The target is antibiotic biosynthesis monooxygenase.

Target sequence: MYAFTQDVPIDAAFYQRIIDGLGDDVPDGLISHLAFELPDGGLRYVDVWESEAHWDRFSEERLHPVVHPLLAELLGAAPPEPPRTELSAVDHWGATGRTRPVRAAGS

Starting nanobody (VHH), numbered sequentially along the chain: EVQLLESGGGEVQPGGSLRLSCAASGFTLSIPGMSWYRQAPGKQREWVSVIVGEKYIYYAESVKGRFTISRDNAKNTLYLQMSSLRAEDTAVYYCTSLEHRFFVSPDSFKYWGQGTLVTVKP

Every structure and every effect on binding described here is a computed prediction, not a measurement.

The first variant carries F102V in the nanobody's CDR3, where the phenylalanine rests against target residues P9, G41 and G42. The mutation is predicted to be neutral, and the starting design remains the running best. Valine keeps those contacts and also reaches the target's I10 and D11, which suggests that a small branched side chain can stand in for the ring here.

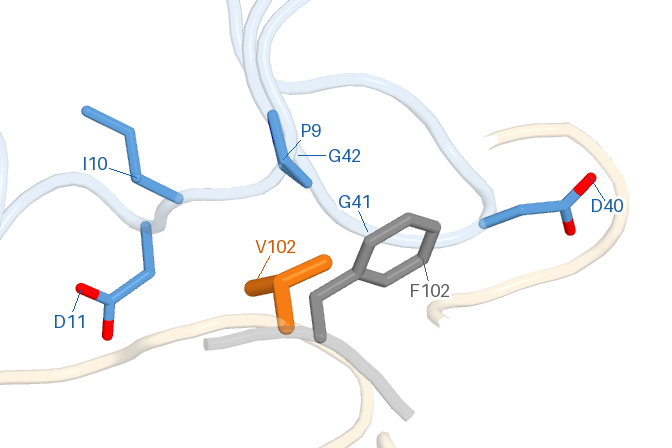
F102V, with the old side chain in gray, the new one in orange, and target residues P9, I10, D11, D40, G41 and G42 in blue. In every panel, a dashed line is a polar contact in that particular model; only those that persist from model to model count as bonds in the text.

F103L changes the next CDR3 residue, whose backbone hydrogen-bonds to the backbone of target P9 and D11 while it packs against P9, I10, L74 and L75. The modelled interface is about as good as before, and the mutation is not kept. Leucine loses the bond to D11 and the contact with L75, while binder S105 gains a contact with target R17 that may offset the loss.

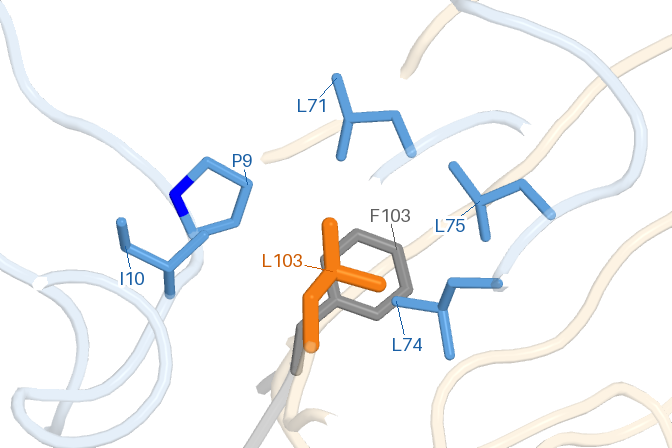
F103L beside target residues P9, I10, L71, L74 and L75.

Y56F removes the hydroxyl from a CDR2 tyrosine that lies along target D7, V8 and P9 and hydrogen-bonds to the backbone of D7. This is predicted to strengthen binding, and the variant becomes the running best. Phenylalanine covers the same stretch without the hydrogen bond, and new contacts appear in CDR3: binder F102, F103 and S105 meet target D40, L71 and R17, respectively. The ring seems to be the useful part of the tyrosine, and releasing the bond may let the nanobody settle more favorably.

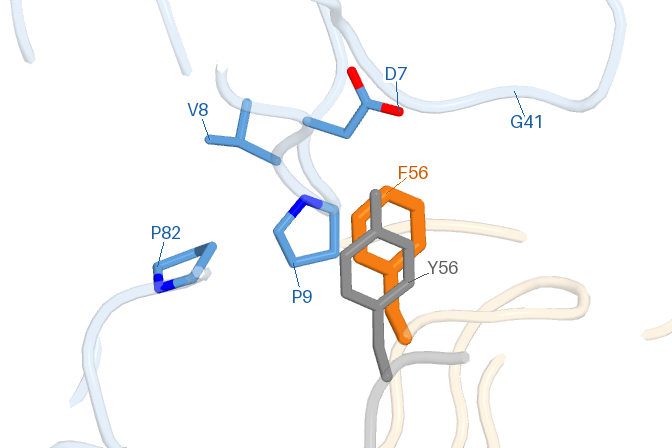
Y56F with target residues D7, V8, P9, G41 and P82.

Y59F makes the same chemical change at a CDR2 position that only grazes target P80. It is predicted to be neutral, so the running best keeps its tyrosine. Phenylalanine is just as marginal a neighbor of P80, and the position is probably too peripheral for the hydroxyl to matter.

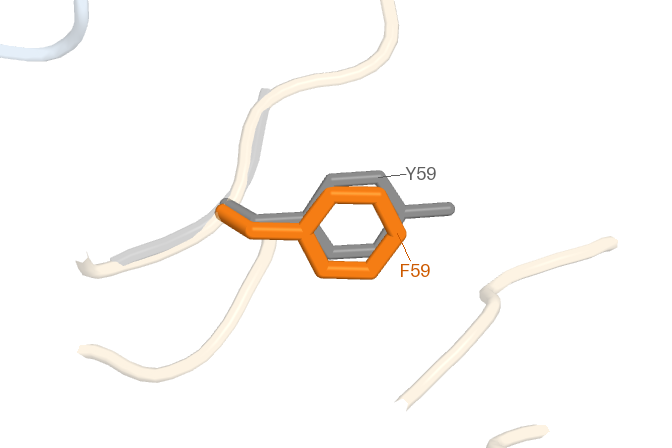
Y59F, with no target residue near enough to be drawn.

V104I adds a carbon to a CDR3 valine that sits against target D11. The modelled interface deteriorates, and the mutation is dropped. The variant cannot be placed reliably on the target, so there are no new contacts to interpret. One possibility is that extra nonpolar bulk is poorly accommodated beside a charged aspartate.

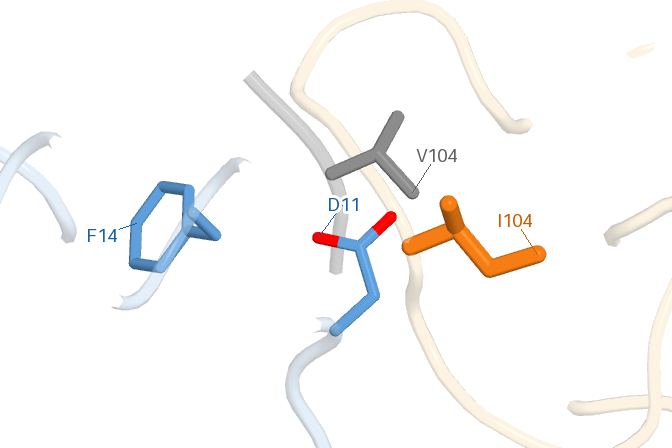
V104I near target residues D11 and F14.

V104S replaces the same valine, still against target D11, with a small polar residue. The mutation is predicted to be beneficial and joins Y56F in the running best. Serine forms a hydrogen bond to D11, and binder F102 picks up a contact with target I10. The likely reason is that a hydroxyl offers the aspartate a polar partner, whereas valine can only cover it.

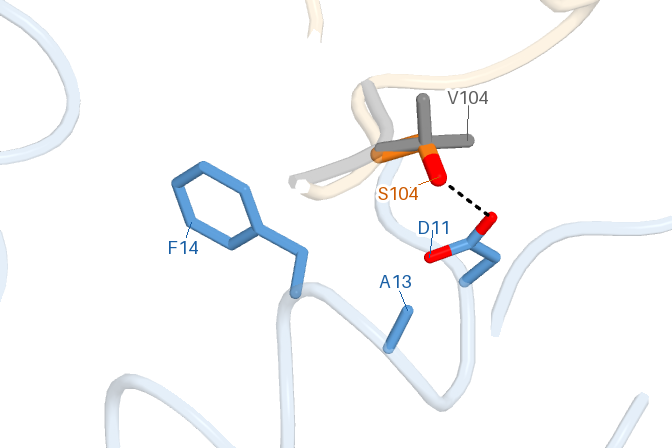
V104S near target residues D11, A13 and F14.

F56L puts an aliphatic side chain in place of the CDR2 ring that lies along target D7, V8 and P9. It is predicted to weaken binding greatly, and F56 stays. No dependable model of the complex emerges. Since both tyrosine and phenylalanine fit here, this stretch of the target may need a broad, flat ring, with hydrophobicity alone being insufficient.

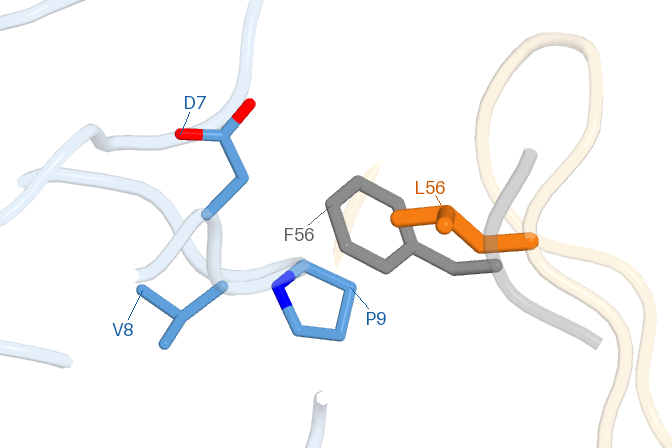
F56L alongside target residues D7, V8 and P9.

F103L is now made in the Y56F+V104S background, where binder F103 touches target P9, I10, F14, L71, L74 and L75 and pairs with the backbone of P9 and D11. Predicted binding is essentially unchanged, as is the running best. Leucine preserves the backbone hydrogen bonds but no longer reaches F14, L71 or L75. In this background, the backbone pairing and the remaining packing appear to be enough.

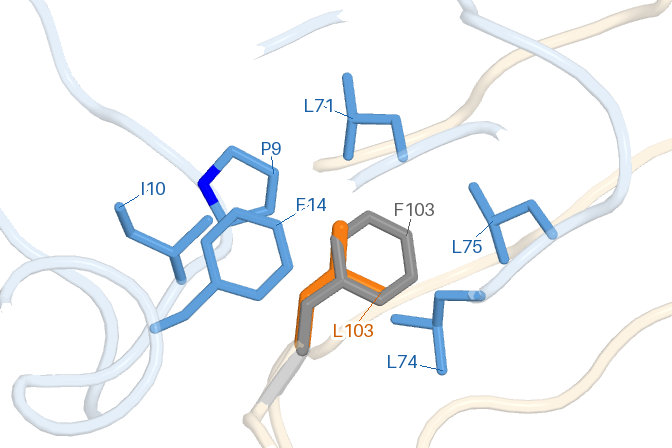
F103L among target residues P9, I10, F14, L71, L74 and L75.

S105G removes the side chain of a CDR3 serine that leans on R17, in a helix of the target. The mutation is predicted to be strongly deleterious and is not carried forward. Glycine makes only glancing contact with target A13, F14 and R17. Besides giving up packing, it allows more backbone freedom, which may loosen the segment that presents binder F103 and S104.

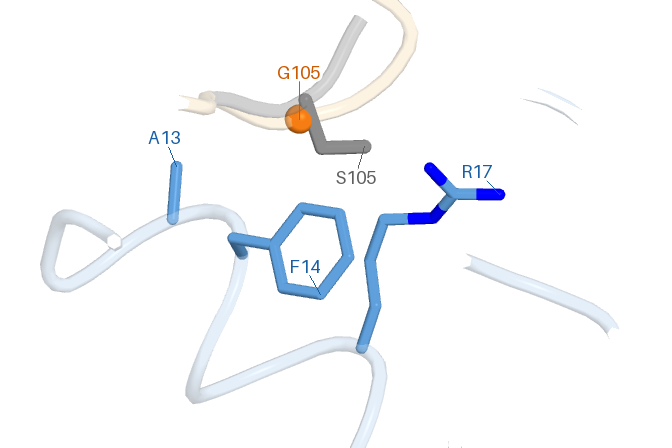
S105G facing target residues A13, F14 and R17.

S104F swaps the serine that hydrogen-bonds to target D11 for a large aromatic residue. The modelled interface deteriorates sharply, and serine is retained. The variant has no trustworthy bound position, so the cause cannot be read from contacts. As with isoleucine, the result is consistent with a site that has little tolerance for nonpolar bulk.

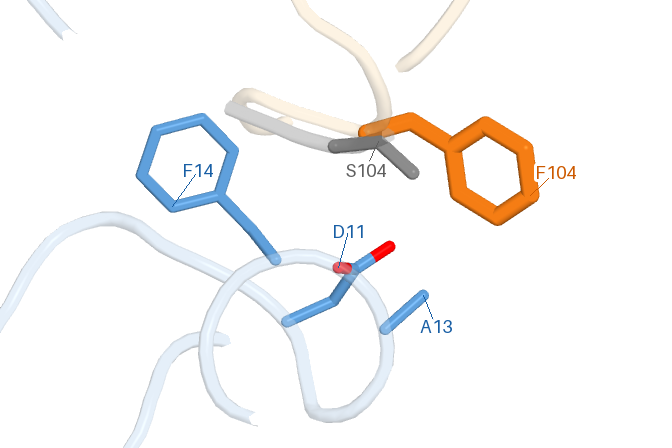
S104F with target residues D11, A13 and F14.

S104A keeps that binder position small and removes only the hydroxyl of the serine bonded to target D11. This is predicted to weaken binding substantially, leaving the running best as it is. Alanine scarcely reaches target D11 and F14. Small size alone therefore does not seem to explain the advantage of serine: alanine offers neither its hydrogen bond nor the packing of the original valine.

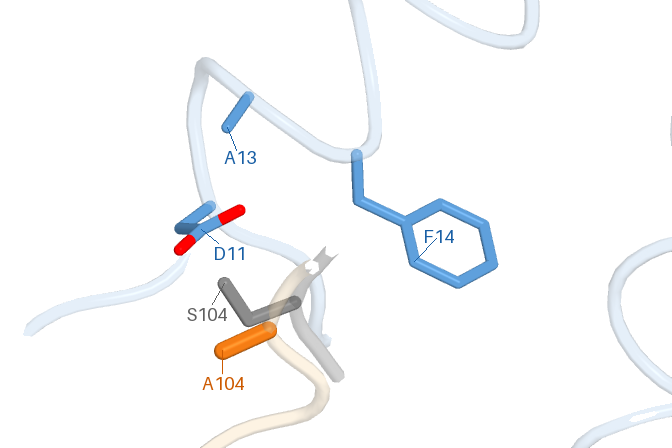
S104A with target residues D11, A13 and F14.

F102V is next made in the Y56F+V104S background, where the binder's phenylalanine contacts target P9, I10, D40, G41 and G42. The modelled interface improves greatly, and Y56F+F102V+V104S becomes the running best. Valine sits against target P9, I10, D11 and G41, while binder E54 and R101 now pack against D40. Removing the ring may make room for these residues to approach the target's D40 loop. The same mutation is neutral in the starting design, so its benefit appears to depend on Y56F, V104S or both; no variant separates these possibilities.

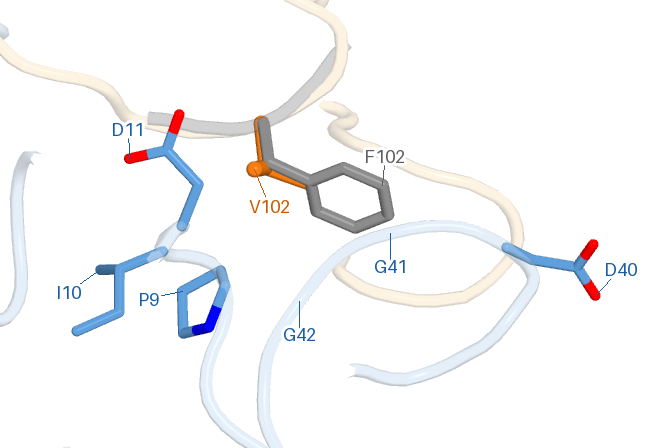
F102V among target residues P9, I10, D11, D40, G41 and G42.

F103R introduces a positive charge where the binder's ring meets target P9, I10, F14, L71, L74 and L75, next to its backbone bonds with P9 and D11. The mutation is predicted to be highly deleterious and is discarded. The modelling does not settle on a bound arrangement. The side chains around the ring are nonpolar, so arginine would probably have to shed water without finding a partner for its charge.

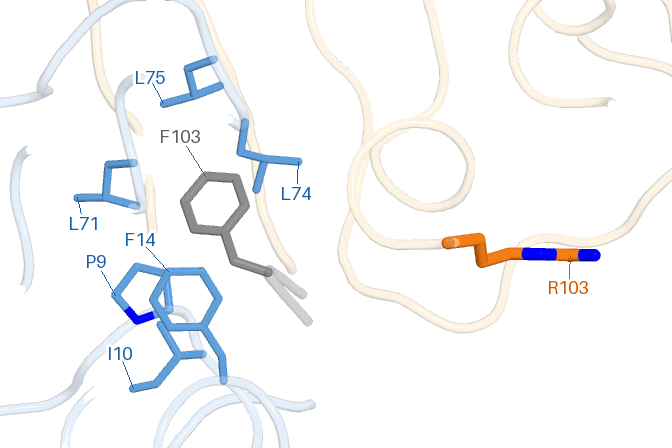
F103R laid onto the earlier design's pose, with target residues P9, I10, F14, L71, L74 and L75.

L98I moves the branch point of a CDR3 side chain that touches target L74. It is predicted to weaken binding, so leucine stays. Isoleucine hardly reaches L74, and other contacts shift. Binder W47, F103 and S105 lose target A77, L71 and F14, respectively, while binder S105 gains target A13 and binder F109 gains target L74. Branching closer to the backbone may both shorten the useful reach of the side chain and nudge the loop into a poorer fit.

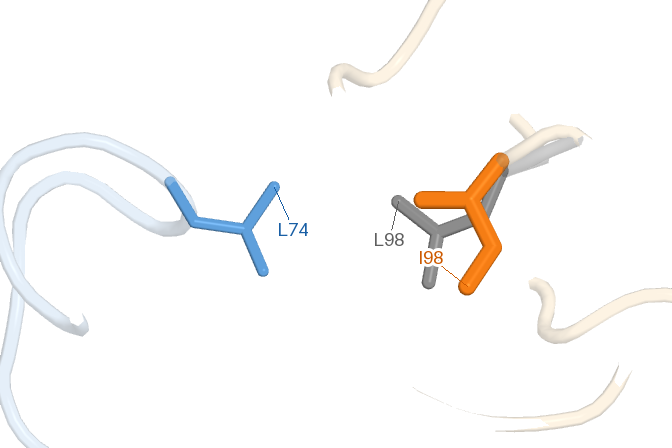
L98I next to target residue L74.

F56R places a long, charged side chain at the CDR2 position whose ring now covers target D7, V8, P9 and G42. The modelled interface deteriorates markedly, and the running best keeps F56. Arginine makes a salt bridge with target D40 and a hydrogen bond to the backbone of G41. Binder Y37 also gains a bond to the backbone of target L74, and binder Y58 reaches target P82. However, the ring's packing is gone, binder K55 loses its salt bridge and packing with target D7, and binder W47 leaves target A77. The new polar contacts apparently cannot make up for letting go of the target's D7 to P9 stretch.

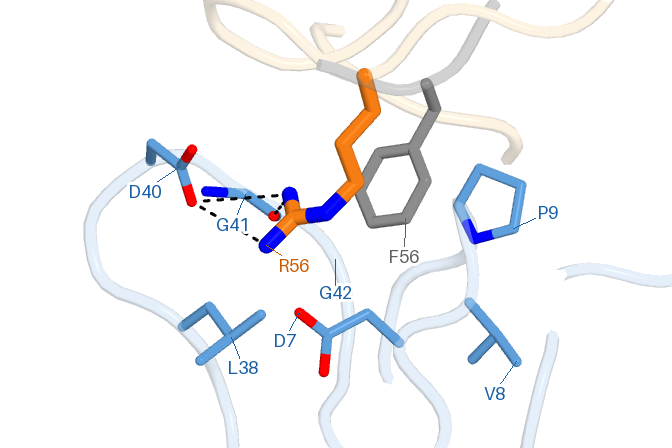
F56R with target residues D7, V8, P9, L38, D40, G41 and G42.

S108W puts the largest side chain at a CDR3 position where serine only brushes target L74. The mutation is predicted to be strongly deleterious and is not adopted. Tryptophan does pack against target F14 and L74, and binder F109 also gains L74. In the nanobody framework, however, Y37 moves its hydrogen bond from the backbone of target L75 to that of L74, and W47 loses target A77 and P79. The added bulk may shift the framework out of position, costing more than the local packing returns.

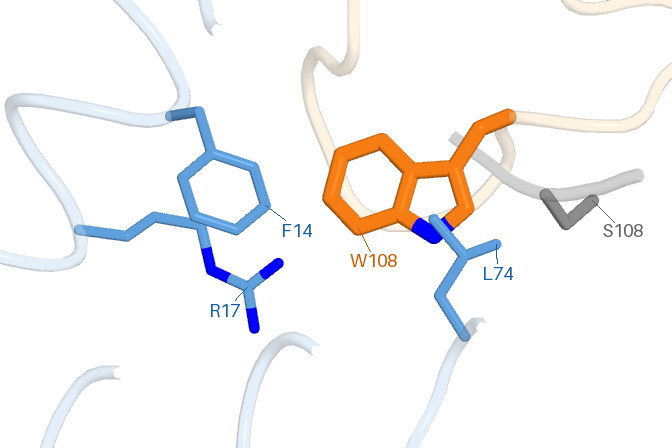
S108W near target residues F14, R17 and L74.

F103L is made with V102 now beside it, at a point where binder F103 still contacts target P9, I10, F14, L71, L74 and L75 and bonds to the backbone of P9 and D11. Here it is predicted to weaken binding greatly, and phenylalanine is kept. Leucine retains the backbone bonds but gives up F14, L71 and L75, and binder E54 loses its contact with target D40. The local losses match those that are neutral in the Y56F+V104S background, so they do not by themselves explain the result. Perhaps the loop tolerates losing the ring at either 102 or 103, but not both.

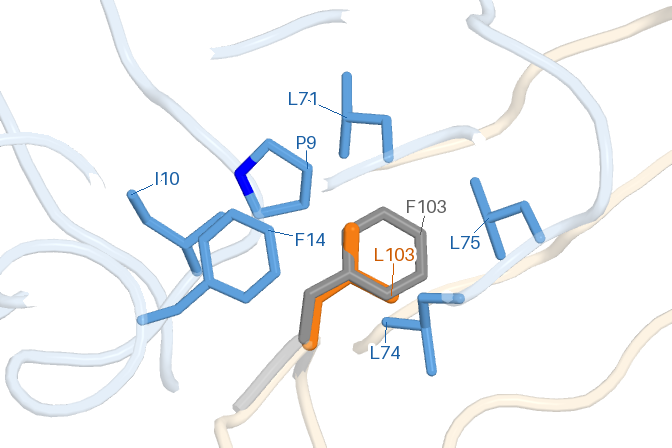
F103L with target residues P9, I10, F14, L71, L74 and L75.

The best design overall is Y56F+F102V+V104S. It is predicted to bind far better than the starting nanobody, and its interface is modelled with confidence.

Final sequence: EVQLLESGGGEVQPGGSLRLSCAASGFTLSIPGMSWYRQAPGKQREWVSVIVGEKFIYYAESVKGRFTISRDNAKNTLYLQMSSLRAEDTAVYYCTSLEHRVFSSPDSFKYWGQGTLVTVKP

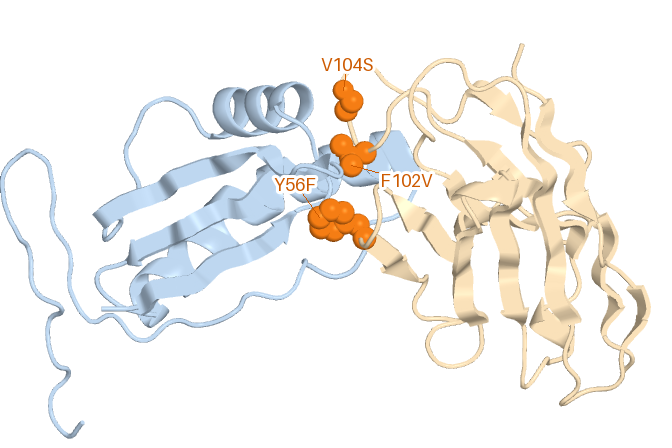
The whole final complex, with the target in pale blue, the binder in pale orange and the side chains changed by Y56F+F102V+V104S as orange spheres.

Against this target, the predictions favor a binder that holds the target's D7 to D11 stretch with both CDR2 and CDR3. In CDR2 they favor an aromatic ring at 56, phenylalanine over tyrosine, beside the salt bridge from binder K55 to target D7. In CDR3, F103 pairs with the backbone of target P9 and D11 and reaches the nonpolar patch formed by F14, L71, L74 and L75. Its preferred neighbors are small: valine at 102 once F56 and S104 are present, serine at 104 to hydrogen-bond with target D11, and serine at 105 against target F14 and R17. Binder L98, F109, Y37 and W47 complete the modelled interface along the target's L74 to P79 region, with leucine preferred to isoleucine at 98.

The predictions disfavor leucine or arginine at binder position 56, arginine at 103, leucine at 103 alongside V102, nonpolar side chains at 104, glycine at 105 and tryptophan at 108. They also favor preserving the existing fit over adding a salt bridge or a bulky contact that displaces it.